The target was a DUF2059 domain-containing protein from Rhodobacterales.

Target sequence: MTRYLAALVLAAALPAAAAAQEDVSELARDYVELPEVQTMMDEMFAPESMAQQFQSGLPPSVTLTDAQREEVGVILSEAMNGLRPEMEEVMITGSANHFTAAELQALIDFYSSEHGGAVMAKMQPFMQETMGTMMPRIQAQMQEVTPQLIEIIEGE

Starting minibinder sequence: SVFSFLMSLSFIFQNFVRGLYDTAQLYKKADKSDDPEEKEKTIKKADDLLEKTLDSAEKALEKLFNQ

Modelled complex:
């Protein structure tokens, strides 16, 4: 009984901020390591996806042959998968810095749920379609207002 | 979030690819030029764009990875 009281007192003397920070870091790792998140990364860095991302950076008038797409996709997939362990640690650290333990638990619960993984898998094509529609309009609007914005910045 | 990080990475990559393509087009233009002065100016322009493209990608990646 005395040893348990001393252990409880010593545990209570630990800095609460340090203990909370380690709990958040563990949940951030659990979040990034979710099978649903890992599947999204697998698909994003797959050769076909990397070839499409490369093609999306090119002017629309430029068309790759099937052989060119395959070669580019493999090269880029291997490069990105080589960096993947570092990317995952950056995402873990970033998640721990930006989210609370309660928020990380909510993310874990959602993406591990029946529909959460499906939503995550659909986000890239959703963003690609919606941004593809809006990007030309956003660019045109930004060109129109740029002179006004420059005048404000210079007239501070 | 994991989603925001991965989307930002994809946009950085696509911008980098466009910069590389535009640089390659400038080198190609220089190779077709018969005027030595225009050729030299175009090569310098291509070199400057390549440096800017690499610097822009590096700075964007540093910001993303060091959030």
């Amino acid at each position: 009984m005395t040893r348990y009281l001393a252990a409880l007192v010593l545990a209570a003397a630990l800095p609460a901020a340090a203990a909370a920070q380690e709990d958040v870091s563990e949940l951030a790792r659990d979040y990034v390591e979710l099978p649903e998140v890992q599947t999204m990364m697998d698909e994003m860095f797959a050769p076909e996806s990397m070839a499409q991302q490369f093609q999306s950076g090119l002017p629309p008038s430029v068309t790759l042959t099937d052989a060119q797409r395959e070669e580019v996709g493999v090269i880029l997939s291997e490069a990105m998968n080589g960096l993947r362990p570092e990317m995952e640690e950056v995402m873990i650290t970033g998640s721990a810095n930006h989210f609370t333990a309660a928020e990380l638990q909510a993310l874990i619960d959602f993406y591990s749920s029946e529909h959460g993984g499906a939503v995550m898998a659909k986000m890239q094509p959703f963003m690609q379609e919606t941004m593809g529609t809006m990007m030309p309009r956003i660019q045109a609007q930004m060109q129109e207002v740029t002179p006004q914005l420059i005048e404000i910045i210079e007239g501070e | 979030s994991v989603f925001s990080f991965l989307m930002s990475l994809s946009f950085i990559f696509q911008n980098f690819v466009r910069g590389l393509y535009d640089t390659a087009q400038l080198y190609k233009k220089a190779d077709k030029s018969d005027d030595p002065e225009e050729k030299e100016k175009t090569i310098k322009k291509a070199d400057d764009l390549l440096e800017k493209t690499l610097d822009s990608a590096e700075k964007a990646l540093e910001k993303l990875f060091n959030q």

All structures and binding effects here were computed rather than measured, and they may be mistaken.

Round 1 changed the binder's phenylalanine 13 to methionine, and the predicted effect on binding was neutral. In the first helix, Phe13 had packed against target Gln53, Phe54 and Leu76. Met13 kept Gln53 and traded the other two for Met50, so a flexible hydrophobic chain apparently could stand in for the ring. The starting design remained the baseline, the best design so far.

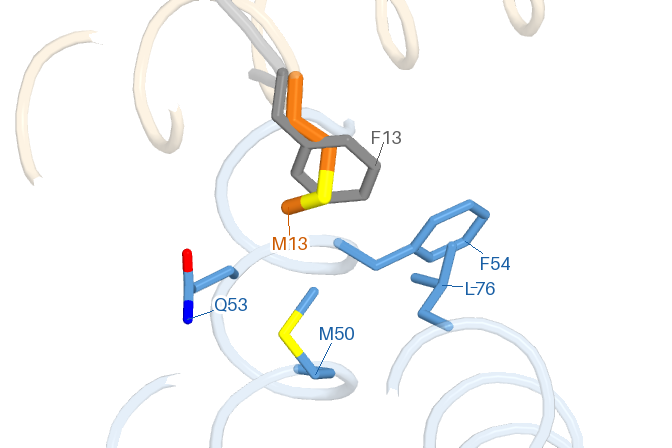
Phenylalanine 13 to methionine beside target Met50, Gln53, Phe54 and Leu76, with the old side chain gray, the new one orange and target residues blue. Throughout, dashed lines are the polar contacts of just the one model drawn; the discussion ignores those that don't recur across predictions.

Round 2 combined leucine 9 to alanine with tyrosine 21 to lysine, and binding was called far weaker in the prediction. Leu9 had rested on target Phe45 and Met80, and Tyr21 on the loop residues Leu58, Pro59 and Val62. The variant could not be placed reliably. Shrinking one hydrophobic contact and putting a charge at another could each have hurt.

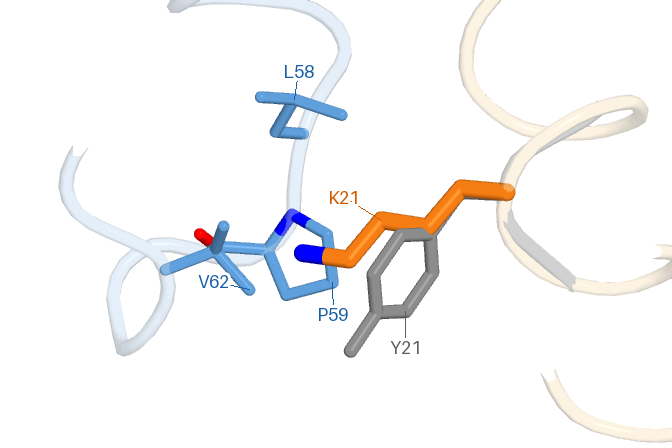
Tyrosine 21 to lysine, overlaid on the earlier pose, beside target Leu58, Pro59 and Val62.

Round 3 assessed phenylalanine 3 to asparagine with leucine 6 to alanine; the binder was predicted to underperform the baseline. Phe3 had touched target Met123 and Met127, and Leu6 had touched Met44 and Met91. No dependable pose emerged. Smaller or polar side chains probably covered these methionines poorly, though neither mutation was tested alone.

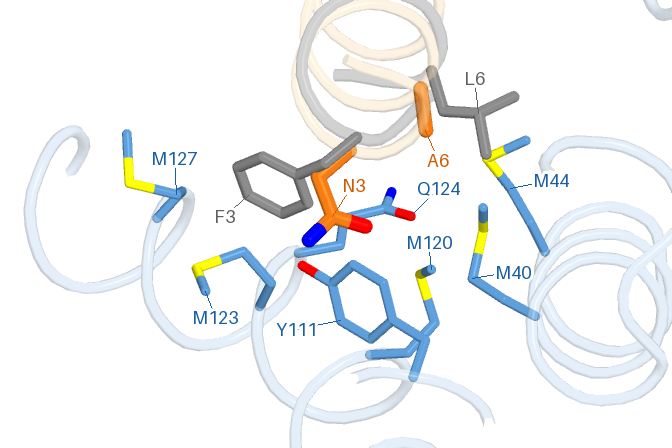
Phenylalanine 3 to asparagine and leucine 6 to alanine near target Met44, Met123 and Met127.

In round 4, leucine 9 to lysine weakened modelled binding. Lys9 gave up target Phe45 and Met80 and hydrogen-bonded to Gln53, while binder Ser10 lost its own bond to Gln53 and Val2 lost target Val37. Swapping one hydrogen bond for another seemingly did not pay for the lost hydrophobic packing.

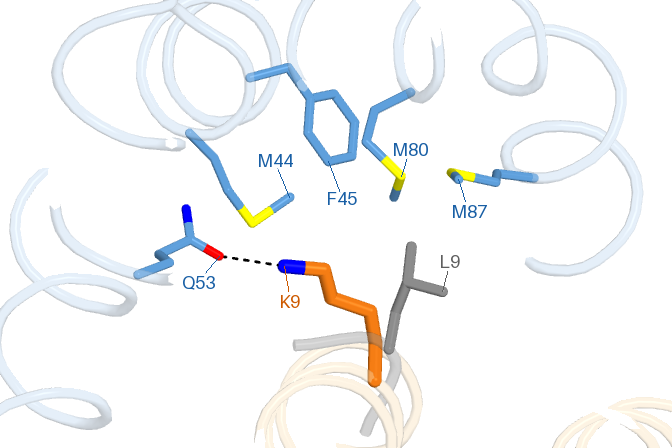
Leucine 9 to lysine near target Phe45, Gln53 and Met80.

The round 5 variant, serine 1 to tyrosine plus phenylalanine 3 to tyrosine, maintained its predicted affinity. Ser1 had touched only target Phe99, and Tyr1 added Met91, Gly94 and Ser95. Tyr3 kept Met123 and Met127, added Met40 and Gln124, and hydrogen-bonded to the Met123 backbone. The extra contacts brought no evident benefit, and the baseline stayed.

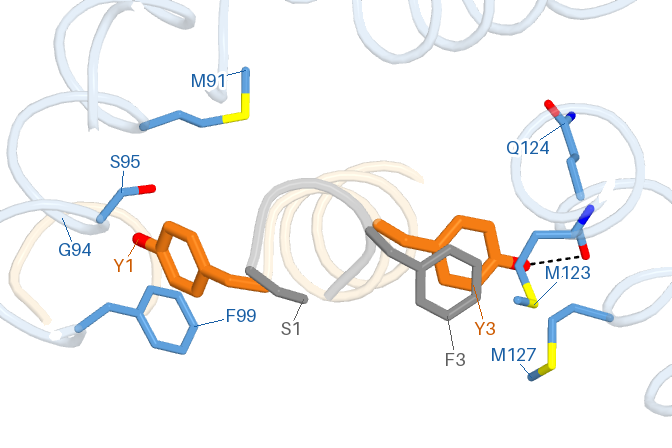
Serine 1 to tyrosine and phenylalanine 3 to tyrosine near target Met91, Phe99, Met123 and Met127.

Round 6 paired phenylalanine 3 to tyrosine with valine 17 to methionine, and the effect was a large reduction in predicted binding. Val17 had sat against target Phe54, Gly57 and Leu58, and the variant's pose was uncertain. Because Tyr3 had been tolerated in round 5, albeit alongside Tyr1, suspicion fell on Met17, which may have been too long for a spot so near the target's backbone.

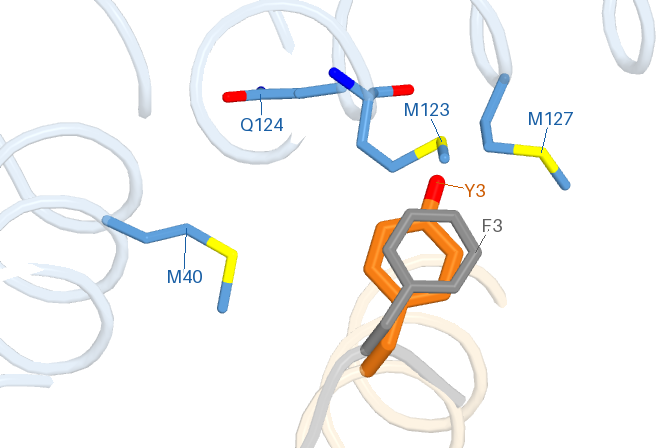
Phenylalanine 3 to tyrosine near target Met40, Met123, Gln124 and Met127.

For round 7, phenylalanine 11 to tryptophan, the computed call was essentially unchanged binding. Neither ring held a consistent target contact, which probably left little to gain from a larger one. Binder Phe3 lost target Met127 without apparent cost.

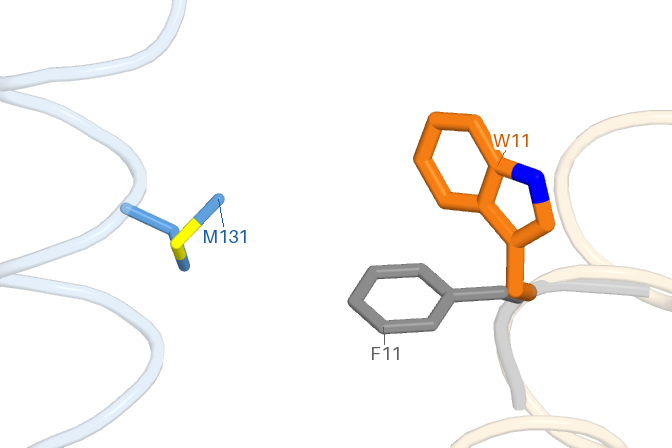
Phenylalanine 11 to tryptophan near target Met131.

Round 8 assessed phenylalanine 11 to tyrosine, and the binder was predicted to perform like the baseline. Tyr11 also made no lasting contact, suggesting that the choice of ring mattered little at this stage.

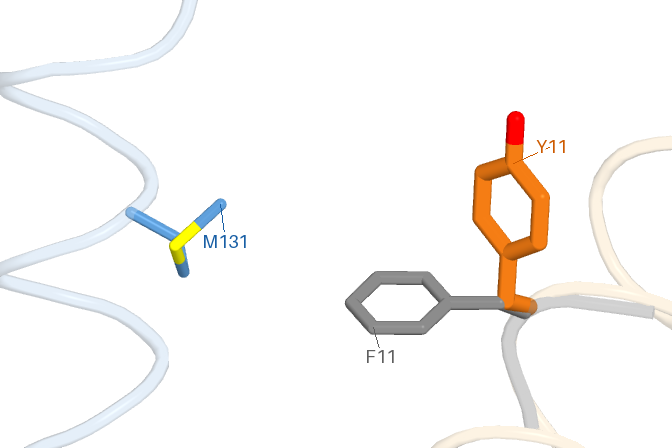
Phenylalanine 11 to tyrosine near target Met131.

In round 9, glutamine 67 to glutamate left predicted binding about where it was. The binder's last residue only grazed target His98 in either form, so the added negative charge presumably had little to act on.

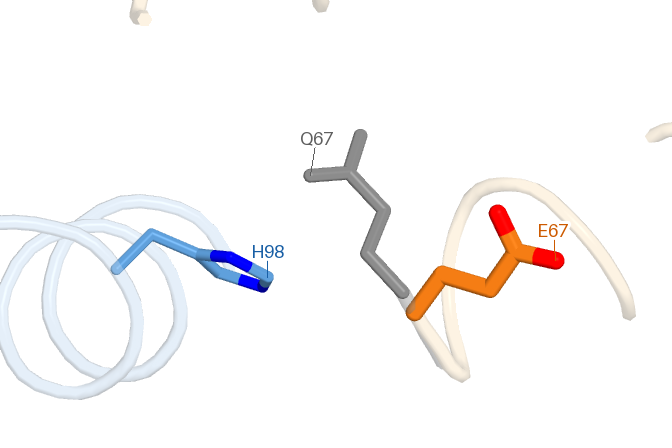
Glutamine 67 to glutamate near target His98.

The round 10 variant, asparagine 15 to methionine plus aspartate 48 to alanine, increased in predicted affinity. Asn15 had lacked a stable partner, whereas Met15 packed against target Gln139. Position 48, in the second helix, made no regular contact before or after. The longer side chain may have extended the interface, and alanine may have steadied the helix, but their shares could not be separated. Both were carried into the new baseline.

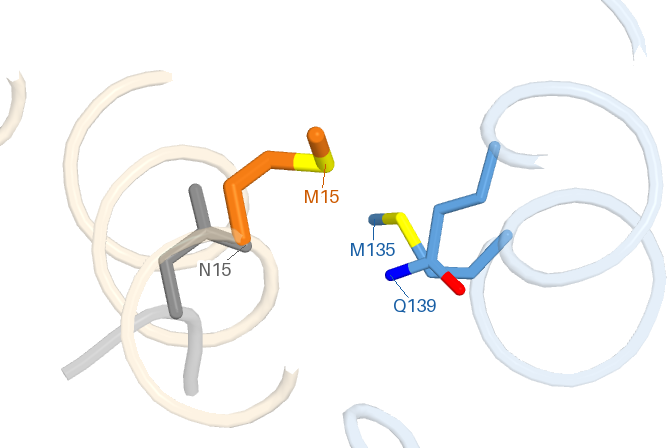
Asparagine 15 to methionine near target Met135 and Gln139.

Round 11 combined phenylalanine 3 to leucine with arginine 18 to tyrosine, and the predicted effect was a sharp drop in binding. In this baseline, Phe3 lay against target Met40, Met123 and Met127, while Arg18 packed on Pro59 and Gln139 and hydrogen-bonded to the latter. The variant had no trustworthy pose. Losing either the ring or arginine's long polar reach could have been responsible.

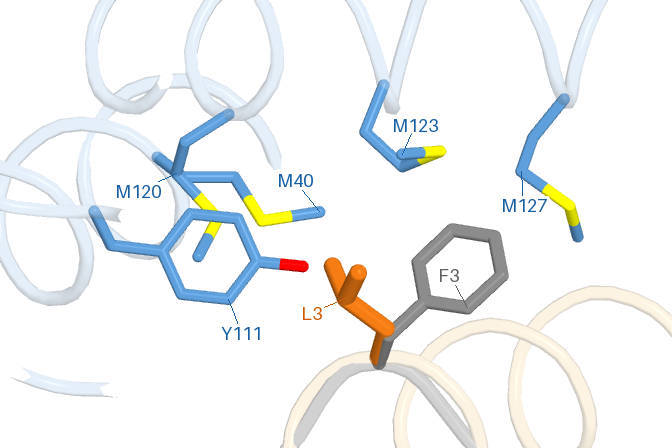
Phenylalanine 3 to leucine near target Met40, Met123 and Met127.

For round 12, valine 2 to leucine, the computed call was weaker binding. Leu2 kept valine's contacts with target Tyr31, Val37 and Met91 and added Met120, but binder Leu9 shifted from target Phe45 to Met87. The extra bulk may have nudged the helix out of its preferred seat.

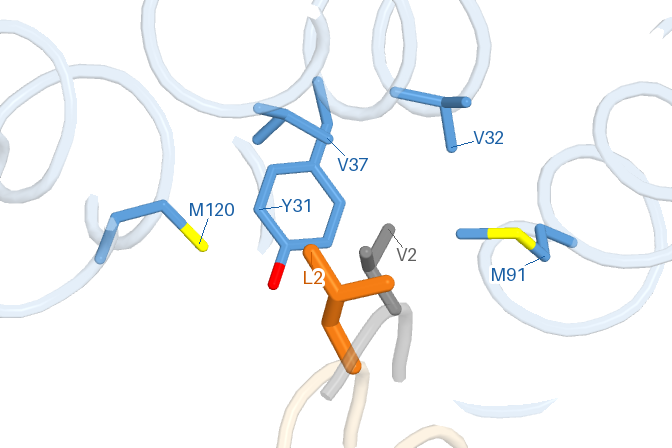
Valine 2 to leucine among target Tyr31, Val37, Met91 and Met120.

Round 13 assessed methionine 7 to phenylalanine; the binder was predicted to outperform the baseline. Met7 had touched target Met127, while Phe7 spanned Met127 and Met131, and binder Met15 picked up target Met135. Aromatic rings pack well against methionine's polarizable sulfur, which plausibly explained the gain. Phe7 joined the baseline.

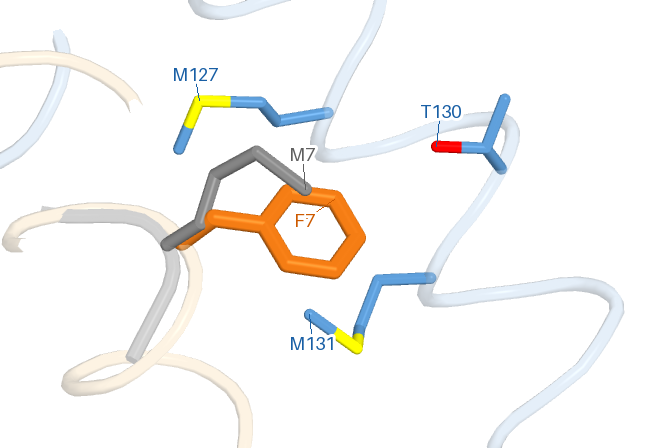
Methionine 7 to phenylalanine near target Met127, Thr130 and Met131.

In round 14, lysine 52 to leucine strengthened modelled binding. Lys52 had made no persistent contact, but Leu52 packed against Ile150 near the target's C-terminus. This likely gave the binder's second helix an additional hydrophobic foothold, and the mutation was kept.

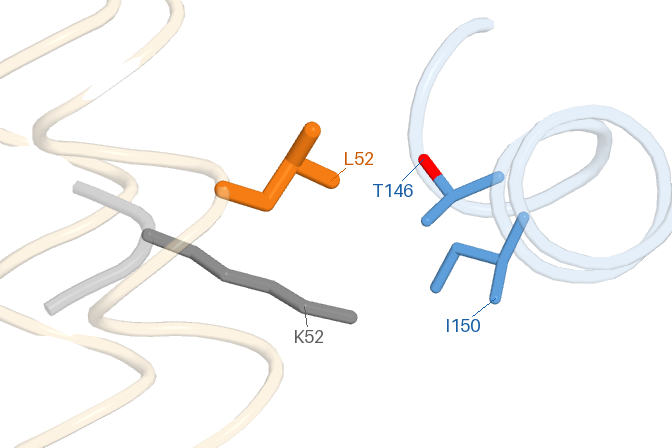
Lysine 52 to leucine near target Thr146 and Ile150.

The round 15 variant, phenylalanine 5 to tyrosine, decreased in predicted affinity. Phe5 had packed against target Met87, Val90 and Met91. Tyr5 lost Met87, and binder Leu6 lost target Phe45. New contacts from binder Ala48 and Leu52 to target Ile150 and Ile153, respectively, did not compensate. The hydroxyl probably fitted badly in this nonpolar patch.

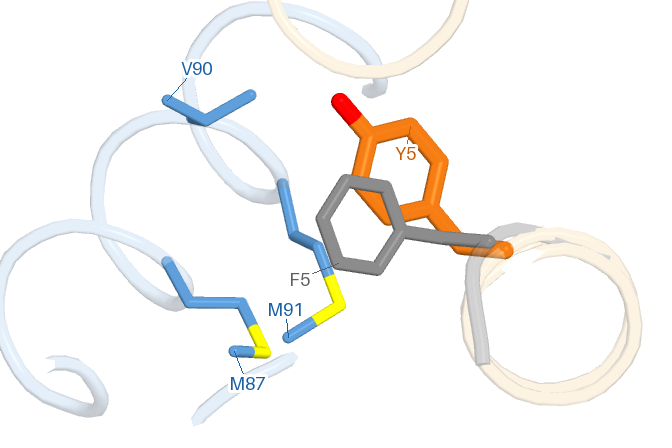
Phenylalanine 5 to tyrosine against target Met87, Val90 and Met91.

Round 16 changed glutamine 14 to histidine, and the effect was a reduction in predicted binding. Gln14 had touched target Gln53, Ser56, Gly57, Met131 and Met135, with a backbone hydrogen bond to Gln139. His14 kept Ser56 and both methionines and hydrogen-bonded to Ser56, but lost the rest. Binder Ser10 and Asp22 also lost their bonds to target Gln53 and Gln143, and Leu6 left target Phe45. The stiffer ring seemed to unsettle the interface well beyond its own position.

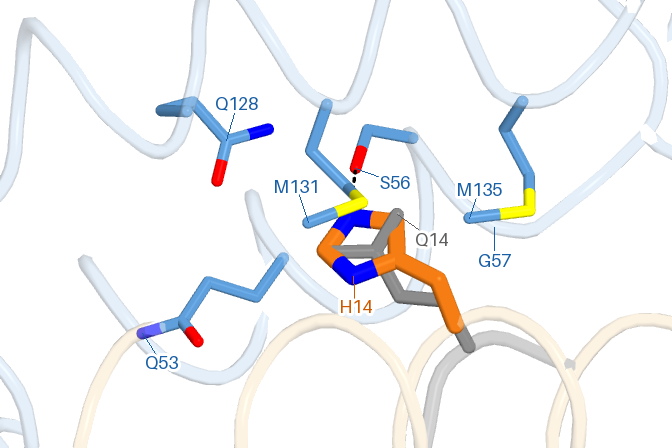
Glutamine 14 to histidine among target Gln53, Ser56, Gly57, Met131 and Met135.

For round 17, the binder's serine 56 to alanine with phenylalanine 65 to methionine, the computed call was little change in binding. Position 56 stayed clear of the target. Met65 kept Phe65's contact with target Val90 but not Met87, and binder Gln67 gained a backbone hydrogen bond to target His98. These small changes may have offset each other, and neither mutation was kept.

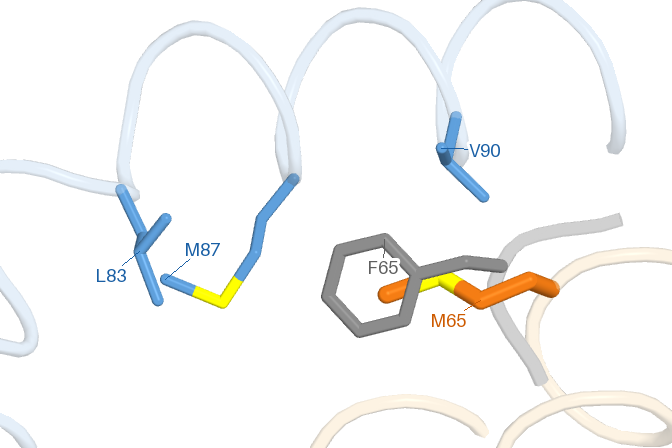
Phenylalanine 65 to methionine near target Leu83, Met87 and Val90.

Round 18 assessed the binder's serine 56 to alanine alone, and it was predicted to match the baseline. Again neither side chain engaged the target. Binder Met15 gained target Ile138, Ala48 gained Ile150, and Gln14 lost its bond to Gln139, with no clear net effect. The baseline stood.

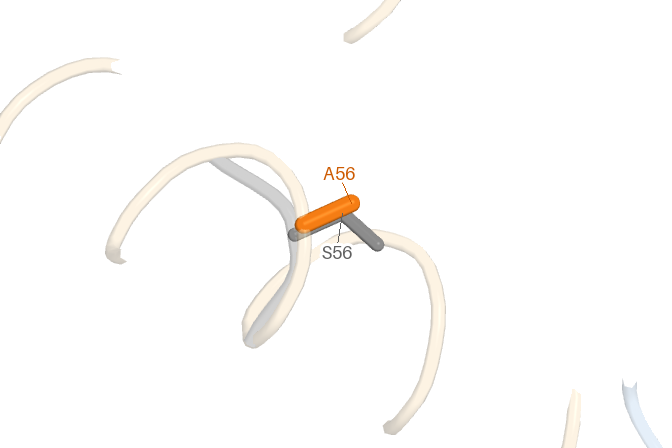
The binder's serine 56 to alanine, with no target residue close enough to draw.

The best design was the round 14 variant, carrying methionine 7 to phenylalanine, asparagine 15 to methionine, aspartate 48 to alanine and lysine 52 to leucine. It was predicted to bind far better than the starting design, with a confidently modelled interface.

Final sequence: SVFSFLFSLSFIFQMFVRGLYDTAQLYKKADKSDDPEEKEKTIKKADALLELTLDSAEKALEKLFNQ

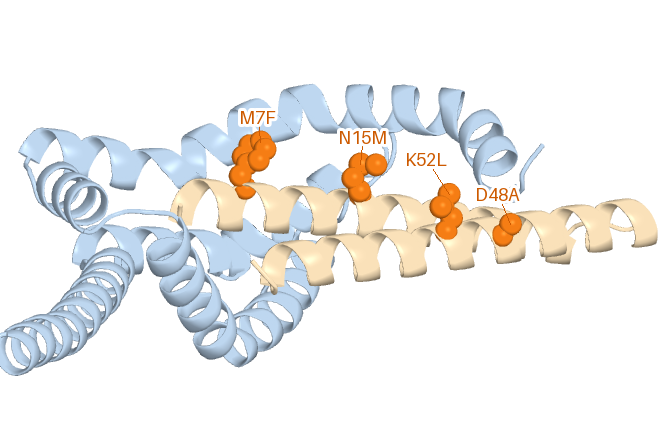
The final complex, with the target pale blue, the binder pale orange and the side chains that differ from the start as orange spheres.

The predictions favored a hydrophobic first helix fitted closely to the target's many methionines. On the binder, they preferred compact Val2, hydroxyl-free Phe5, nonpolar Leu9 against target Phe45 and Met80, and Phe7 across target Met127 and Met131. Paired mutations also pointed, less certainly, to an aromatic ring at position 3, Leu6, small Val17 and Tyr21 on the target's loop. Flexible Gln14 was preferred to histidine, in an interface where binder Ser10, Arg18 and Asp22 hydrogen-bonded to target Gln53, Gln139 and Gln143.

The favored additions at the edges were hydrophobic: Leu52 against target Ile150, and Met15, introduced together with Ala48, against target Met135, Gln139 and Met142. Binder positions 1, 11, 13, 56, 65 and 67 tolerated the changes tried, although Phe11 came to pack on target Met131, Met135 and Ile138 in the final model. The predictions argued against putting charges or polar groups into the hydrophobic patches at positions 5 and 9, enlarging side chains that already fitted snugly, and assuming that more contacts meant tighter binding.